Interviewer: What surface does the binder cover on this target, an alpha/beta fold hydrolase from an unclassified Microbulbifer?

The target sequence is: MIQEFFQARDGKKLSFRWLPCDESDLVLVCMHGSTFSSQWYLMFGRMVHRNGISVCLPDWRGHGKSEGVPGDLDYSDQLQDDLADLLKHLKKEGLRPLFLEGTARDHWLHLNICTYMAVKILQAFLR

The starting minibinder is: MNKEKAISALKLIIKLLYEFEKFIVNNPKKTGMSEEQIKELQKKPKQMVEIAKKMIEIIKSEN

In silico complex, binder last:
Amino acid sequence: MIQEFFQARDGKKLSFRWLPCDESDLVLVCMHGSTFSSQWYLMFGRMVHRNGISVCLPDWRGHGKSEGVPGDLDYSDQLQDDLADLLKHLKKEGLRPLFLEGTARDHWLHLNICTYMAVKILQAFLR
Amino acid sequence: MNKEKAISALKLIIKLLYEFEKFIVNNPKKTGMSEEQIKELQKKPKQMVEIAKKMIEIIKSEN
């Protein structure tokens, strides 16, 4: 598992853990909160990776290896923008992100974001 | 081509979500979670399956 980084639109360096699969340009983006349920996402991510799909496990702004201060947002939609910036980064690297974020209690706000971004990425993917 | 690959990957992910749900139910000690936490966690695979099904429908509807 590799620690990777991308630059958010405000210049902060945000991180994700990376499970590459050279045989596919598909990437499952799996979002999790800071709860102990992160073990669930890692176990599921490893299952997906064994089946030939790359896996991206991002750290939210201010968490893990990502820059910023936990809970310190400059504006209300900043986490949504961070996610959009990640998905654009993966696409620029020639990858096709598949975004599956179920609602976690800690991140209920982001369920609607995940659905919206999945639609946008799939539309770009089909081009 | 890429459309078919995406649909196949999403179908595989749905299958793996069902298998993972069974794993959680059948191996509660391996999760390190309380019974209440496991009940809450069991909702996640079902939610993600519904999202994956919606993504498949979107892909099929694209021109």
């Amino acid at each position: 598992m590799i620690q990777e980084f991308f630059q958010a639109r405000d210049g902060k360096k945000l991180s994700f853990r990376w499970l590459p699969c050279d045989e596919s340009d598909l990437v499952l983006v799996c979002m999790h909160g800071s709860t102990f349920s992160s073990q669930w996402y890692l176990m599921f991510g490893r299952m997906v990776h064994r089946n030939g799909i790359s896996v991206c496990l991002p750290d939210w702004r201010g968490h893990g290896k990502s820059e910023g201060v936990p809970g310190d947002l400059d504006y209300s939609d900043q986490l949504q923008d961070d996610l959009a910036d990640l998905l654009k980064h993966l696409k620029k690297e020639g990858l096709r992100p598949l975004f599956l974020e179920g609602t976690a209690r800690d991140h209920w706000l982001h369920l609607n974001i995940c659905t919206y971004m999945a639609v946008k990425i799939l539309q770009a993917f089909l081009r | 081509m890429n459309k078919e690959k995406a649909i196949s990957a999403l179908k595989l992910i749905i299958k793996l979500l069902y298998e993972f749900e069974k794993f959680i139910v059948n191996n509660p000690k391996k999760t390190g979670m309380s019974e209440e936490q496991i009940k809450e966690l069991q909702k996640k695979p079902k939610q993600m399956v519904e999202i994956a099904k919606k993504m498949i429908e979107i892909i099929k509807s694209e021109n």

Designer: A largely hydrophobic one. The binder's first helix lies against a target helix bearing Trp40, Met43, Phe44 and Met47, while its second reaches the strand around Leu100 and neighbouring loops. All structures and binding effects here are computed predictions, not measurements.

Interviewer: Is the binder's p.Gln37Tyr variant predicted to bind less well than the starting design, our running best?

Designer: Yes, less well. Gln37, in the second helix, rests against target Phe36. The variant cannot be placed reliably, so it is only a guess that the rigid ring fits poorly there.

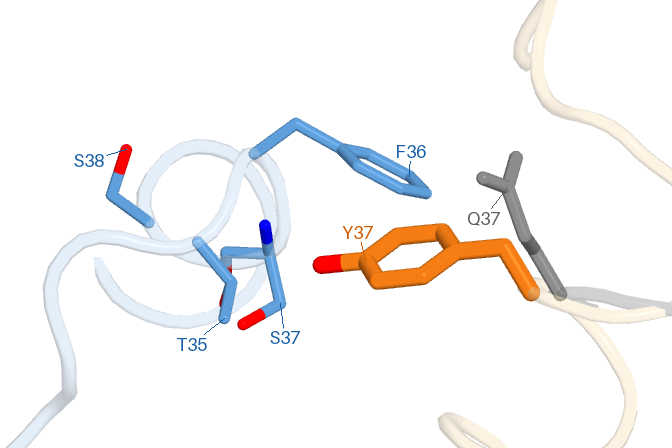
The p.Gln37Tyr variant overlaid on the earlier pose near target Phe36, with the old side chain gray, the new one orange and target residues blue. Throughout, dashed lines are the polar contacts of just the one model drawn; only those that persist from model to model count as bonds in the text.

Interviewer: How does p.Leu16Asn with p.Gln37Arg compare in predicted affinity?

Designer: It falls short, with an uncertain pose. First-helix Leu16 nestles among target Phe44, Met47, Val48 and Asn51. Polar asparagine probably suits that mostly greasy patch badly, though arginine beside target Phe36 may share the blame.

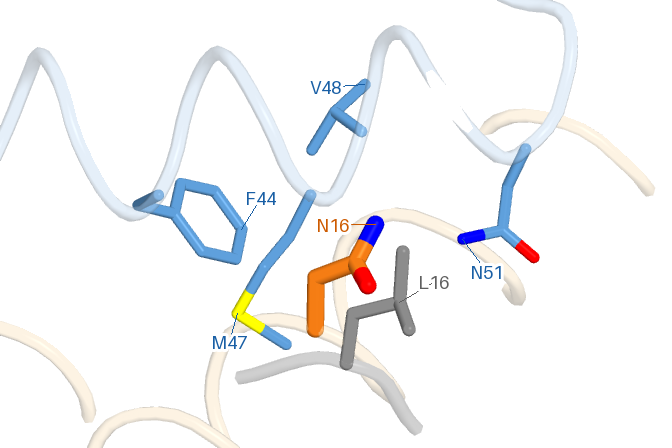
The p.Leu16Asn substitution overlaid on the earlier pose near target Phe44, Met47, Val48 and Asn51.

Interviewer: In what direction, if any, would p.Phe20Asp move predicted binding?

Designer: Downward. First-helix Phe20 sits against target Trp40, Met43, Phe44 and Met47. No dependable pose emerges for aspartate, which presumably gives up that packing and brings a charge into nonpolar surroundings.

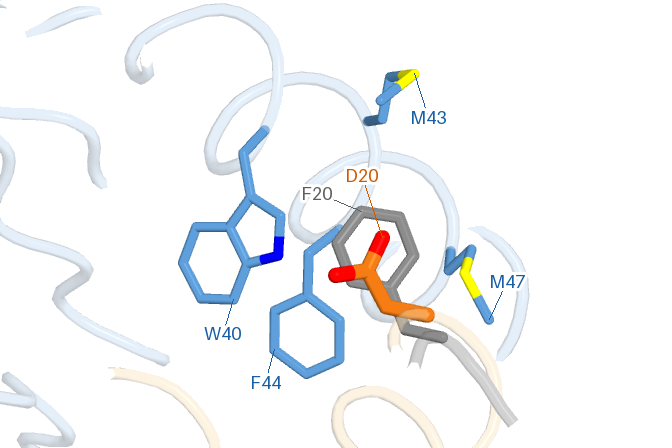
The p.Phe20Asp substitution overlaid on the earlier pose near target Trp40, Met43, Phe44 and Met47.

Interviewer: Is p.Leu12Ile with p.Phe20Val expected to bind less well?

Designer: Yes, and its placement is doubtful. Binder Leu12 only grazes target Asn51 and Ile53, so I suspect the valine, which is hydrophobic but much smaller than the ring it replaces.

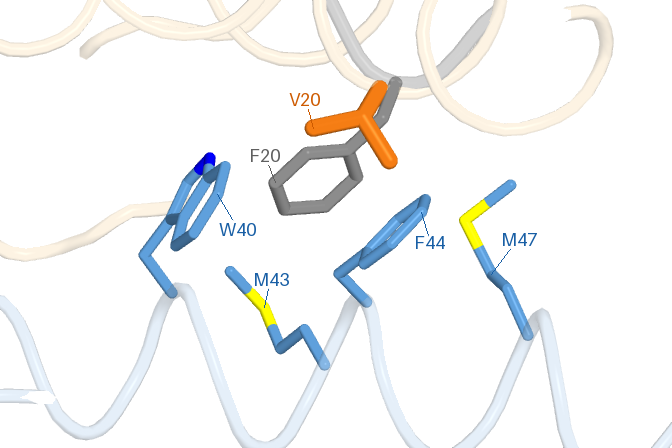
The p.Phe20Val substitution overlaid on the earlier pose near target Trp40, Met43, Phe44 and Met47.

Interviewer: How does p.Ala6Val with p.Phe20Val compare?

Designer: Its predicted affinity falls short, again without a settled pose. First-helix Ala6 meets target Phe125, where valine might crowd. The shared substitution points toward position 20, though neither design isolates it.

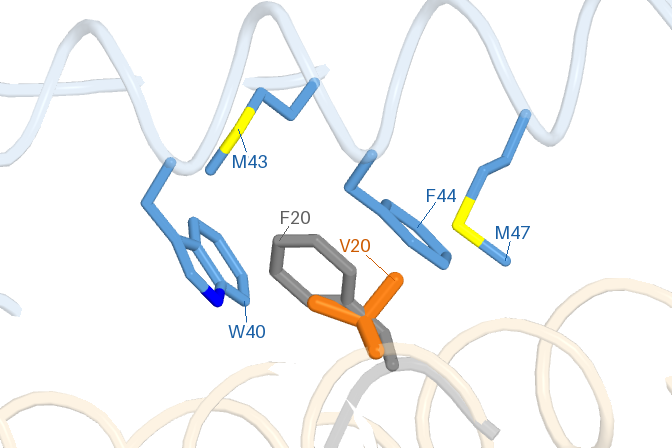
The p.Phe20Val substitution from this pair, overlaid on the earlier pose near target Trp40 and Phe44.

Interviewer: Which way would p.Ile58Val move binding?

Designer: Predicted binding stays about level. Second-helix Ile58 leans on target Val119, whereas the shorter valine just brushes Gln123. Binder Lys44 loses its hydrogen bond to the target's Thr103 backbone, while binder Met1 and Met33 reach target Leu26 and Trp40 respectively, perhaps compensating. The running best stands.

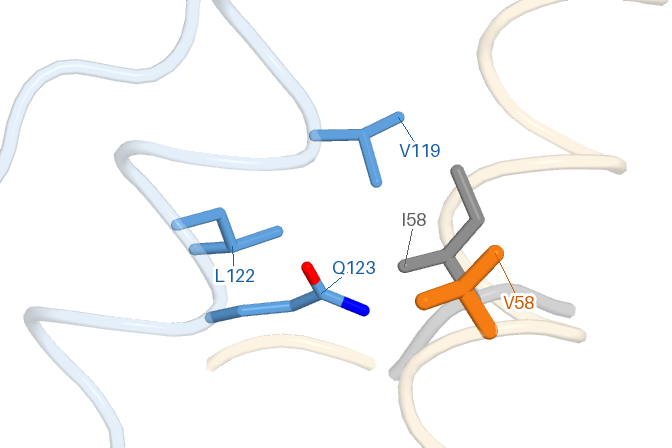
The p.Ile58Val substitution near target Val119, Leu122 and Gln123.

Interviewer: Does the p.Leu41Arg variant bind less well in the models?

Designer: Yes. Second-helix Leu41 lies against target Trp40, and the arginine variant finds no reliable placement. A charged tip may be unwelcome in this aromatic neighbourhood.

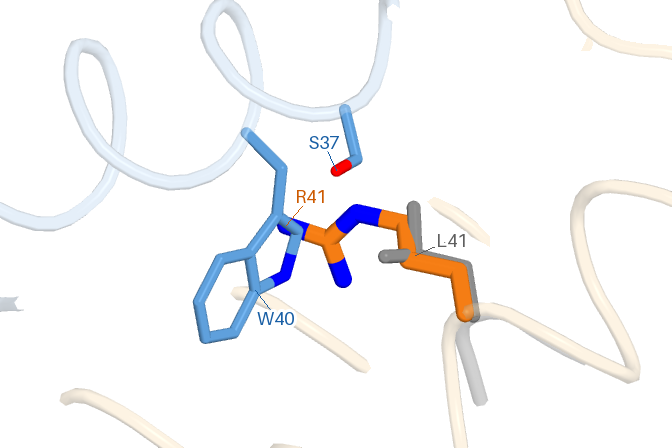
The p.Leu41Arg substitution overlaid on the earlier pose near target Ser37 and Trp40.

Interviewer: How does p.Asn2Pro with p.Gln47Ser compare with the running best?

Designer: It matches it closely in predicted affinity and is not kept. At the binder's tip, Asn2 skims target Arg96 and Phe125, while proline makes no lasting contact. Second-helix Gln47 grazes target Gly102 and Thr103, and serine only Thr103. Both look peripheral, and binder Lys44 again loses its hydrogen bond without evident cost.

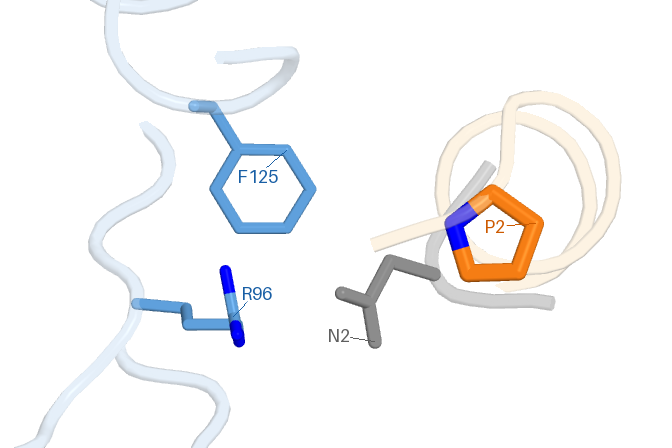
The p.Asn2Pro substitution near target Arg96 and Phe125.

Interviewer: Where would p.Leu16Phe with p.Glu19Gln take predicted binding?

Designer: Downward, leaving the pose unresolved. Binder Glu19 hardly reaches target Met47, so Leu16 is the likelier cause. Taken with the asparagine design, this hints that its site favors leucine's shape as well as its greasiness.

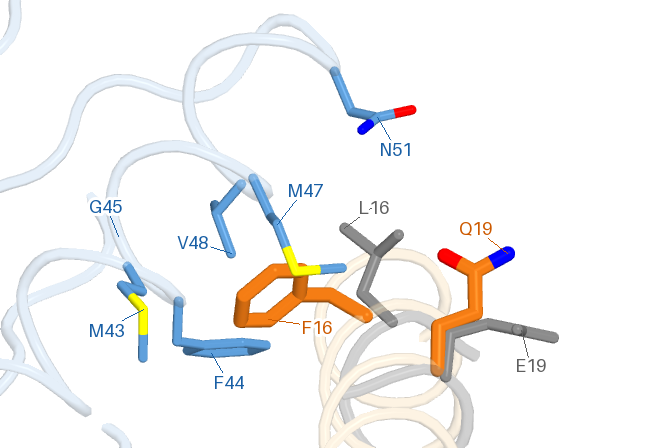
The p.Leu16Phe and p.Glu19Gln substitutions overlaid on the earlier pose near target Phe44, Met47 and Val48.

Interviewer: Is p.Glu19Asp with p.Glu40Asn predicted to bind less well?

Designer: No, about as well, so the running best stays. Aspartate keeps the glancing contact with target Met47, while second-helix position 40 loses its faint one with target Arg105. Binder Gln37 also leaves target Phe36, suggesting that this contact is dispensable and that its loss alone would not explain the tyrosine result.

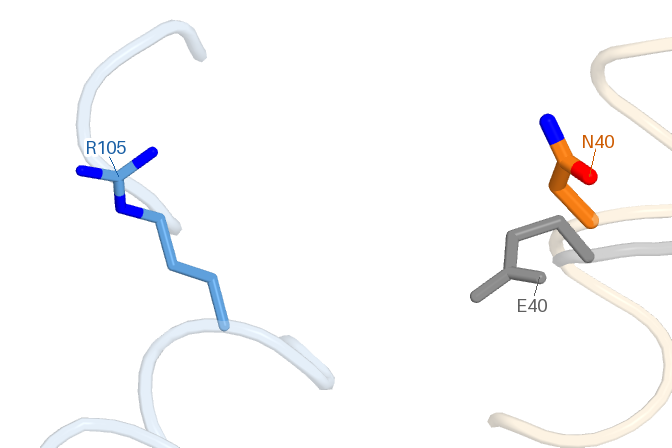
The p.Glu40Asn substitution near target Arg105.

Interviewer: How does p.Ile13Leu with p.Glu62Ile compare?

Designer: It falls short in predicted affinity, with no trustworthy pose. First-helix Ile13 fits against target Ile53 and Leu100, and Glu62, in the binder's tail, against target Leu126. Leucine's different branching might spoil the fit, but the old contacts cannot tell us which substitution matters.

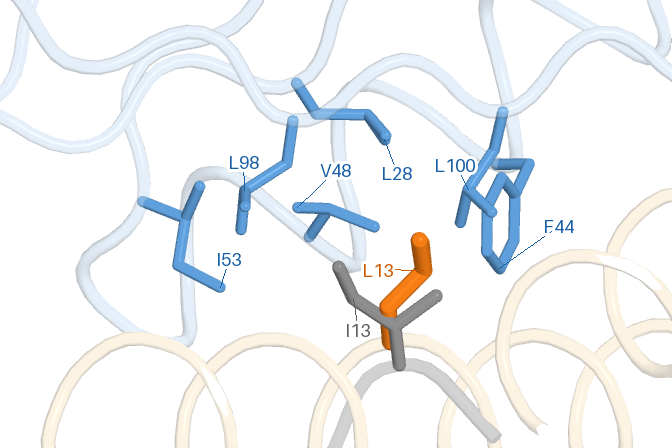
The p.Ile13Leu substitution overlaid on the earlier pose near target Leu28, Ile53 and Leu100.

Interviewer: In what direction would p.Lys44Glu move predicted binding?

Designer: Upward, making it the running best. Second-helix Lys44 lies along target Trp40, Thr103 and Ala104, hydrogen bonding to the Thr103 backbone. Glutamate instead hydrogen bonds to target Tyr41 and rests against it and Gly102. Binder Met48 trades target Trp40 for Tyr41 and Glu101, and binder Met33 gains Trp40, though binder Leu16 loses target Phe44. A hydrogen-bond acceptor seems to suit this polar spot.

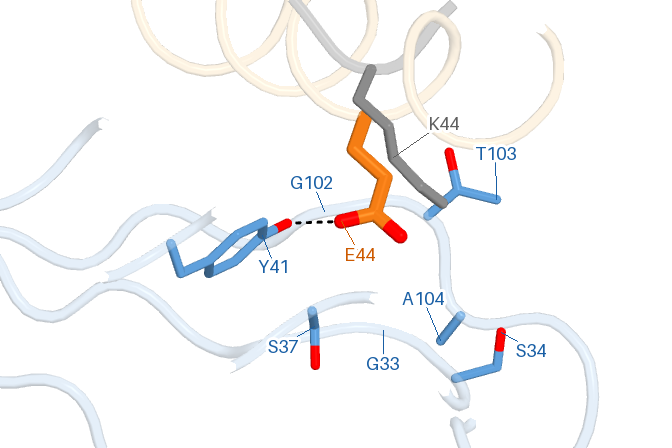
The p.Lys44Glu substitution near target Tyr41, Gly102 and Thr103.

Interviewer: On that background, is p.Glu44Val with p.Met55Phe expected to bind less well?

Designer: Yes. Valine touches target Trp40 but cannot hydrogen bond to Tyr41. Further along the second helix, phenylalanine exchanges methionine's contact with target Leu122 for Leu100 and Ala118. The binder shifts, gaining a salt bridge from its Lys5 to target Asp25, but its Met48 leaves target Tyr41 and its Ile51 leaves target Leu100. Either the lost hydrogen bond or the added bulk could be responsible.

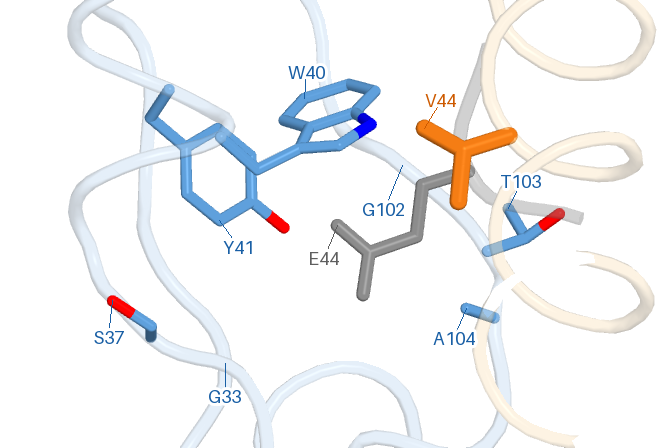
The p.Glu44Val substitution near target Trp40, Tyr41 and Gly102.

Interviewer: How does p.Leu41Met with p.Lys54Ile compare in predicted affinity?

Designer: It outperforms the running best, and both substitutions carry forward. Binder Leu41 by now only skims target Trp40, whereas methionine settles against Phe36. Being flexible like arginine but uncharged may help. Binder Ile13 also gains target Leu28, and binder Gln47 hydrogen bonds to the target's Glu101 backbone. Position 54 has no stable target contact either way, though it could act indirectly.

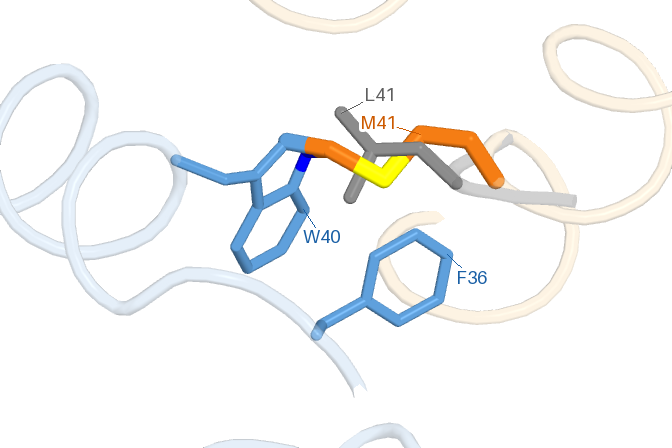
The p.Leu41Met substitution near target Phe36 and Trp40.

Interviewer: Which way would p.Ile24Leu move binding?

Designer: Neither way appreciably, by prediction, and it is left behind. Neither side chain at this first-helix position holds on to the target. New contacts from binder Met1 to target Leu126 and binder Glu40 to target Phe36 apparently add little.

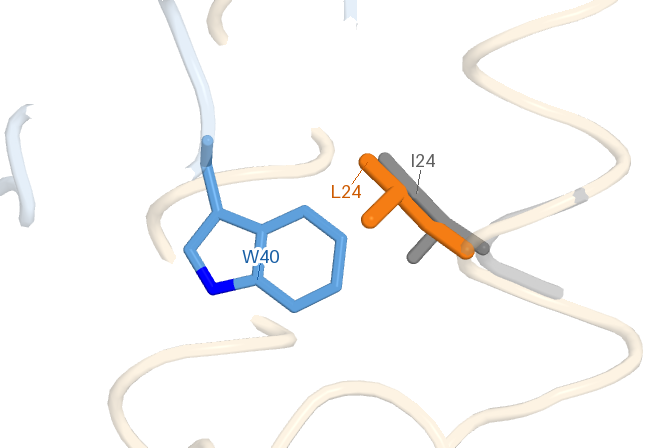
The p.Ile24Leu substitution with target Trp40.

Interviewer: Is p.Phe20Leu with p.Glu62Met predicted to bind less well?

Designer: Yes, far less well, and the pose is uncertain. Binder Phe20 covers target Met43, Phe44 and Met47, while binder Glu62 only brushes Gln123 and Leu126. Losing the ring is the likelier cause, since every replacement fares worse, although both designs that remove Glu62 also decline.

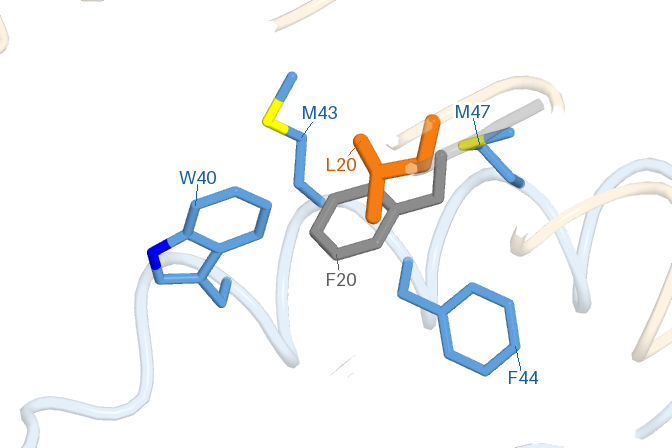
The p.Phe20Leu substitution overlaid on the earlier pose near target Met43, Phe44 and Met47.

Interviewer: How does p.Asn2Gln with p.Leu10Glu compare?

Designer: It falls far short in predicted affinity and cannot be placed with assurance. Binder Asn2 lightly meets target Arg96 and Phe125, and first-helix Leu10 grazes target Leu98. Such faint contacts do not explain the drop, though a charge beside that hydrophobic strand residue may be costly.

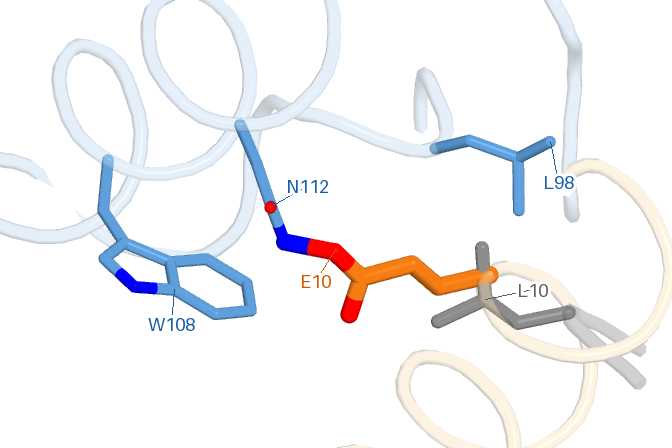
The p.Leu10Glu substitution overlaid on the earlier pose near target Leu98, Trp108 and Asn112.

Interviewer: In what direction would p.Asn2Pro with p.Met55Gln move predicted binding?

Designer: Sharply upward, and both are kept. Binder Met55 rests on target Leu122, whereas glutamine lies against target Phe99 and hydrogen bonds to its backbone, something neither methionine nor phenylalanine side chains do well. Proline merely brushes target Arg96. Binder Glu44 adds a bond to the target's Thr103 backbone and binder Ile13 gains target Val48, while binder Gln47 loses its bond and binder Ala6 leaves target Phe125. Proline's earlier neutral pairing points toward glutamine, without isolating it.

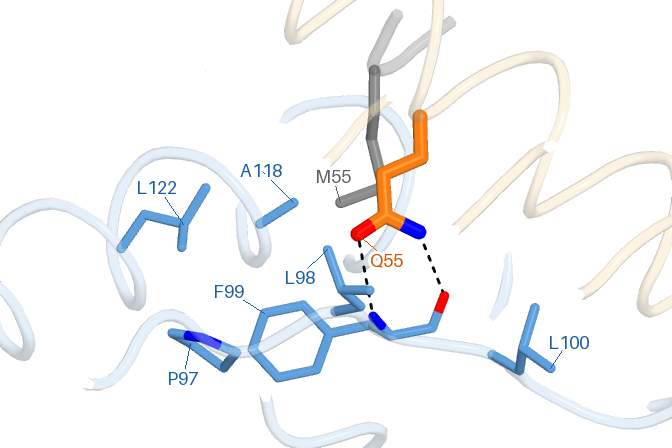
The p.Met55Gln substitution near target Phe99, Leu100 and Leu122.

Interviewer: Which design is best overall?

Designer: That one, carrying p.Asn2Pro, p.Leu41Met, p.Lys44Glu, p.Lys54Ile and p.Met55Gln. It is predicted to bind far better than the start, with a confidently modelled interface.

Its sequence is: MPKEKAISALKLIIKLLYEFEKFIVNNPKKTGMSEEQIKEMQKEPKQMVEIAKIQIEIIKSEN

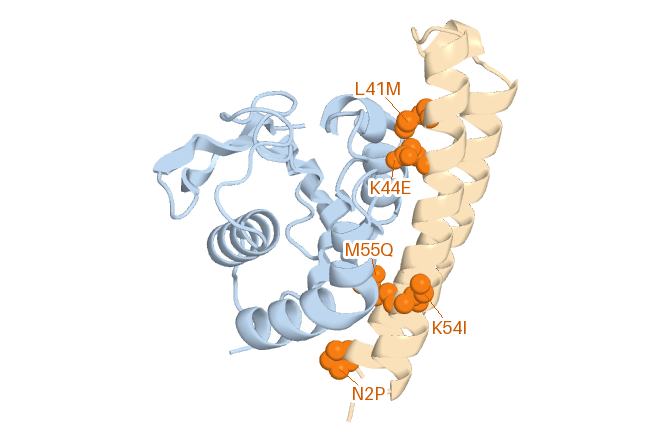
The whole final complex, with the target pale blue, the binder pale orange and side chains that differ from the start as orange spheres.

Interviewer: What does this target want from a binder?

Designer: The predictions favor a hydrophobic first helix: an aromatic Phe20 against target Met43, Phe44 and Met47, with aliphatic Leu10, Ile13, Leu16 and Leu17 covering target Leu98, Leu100, Val48 and Phe44. On the second helix, they favor flexible, nonpolar Met41 among target Phe36, Trp40 and Tyr41, with Met48 and Ile51 over target Leu100.

They also favor well-placed polar side chains: binder Glu44 bonding to target Tyr41 and Thr103, and binder Gln55 to the target's Phe99 backbone. At the edges, binder Lys5 and Glu62 form salt bridges with target Asp25 and Arg96 respectively.

They argue against shrinking or charging binder position 20, arginine at 41 and tyrosine at 37. Less firmly, because those substitutions come in pairs, they discourage reshaping positions 13 and 16, charging position 10, and making 44 nonpolar while adding bulk at 55.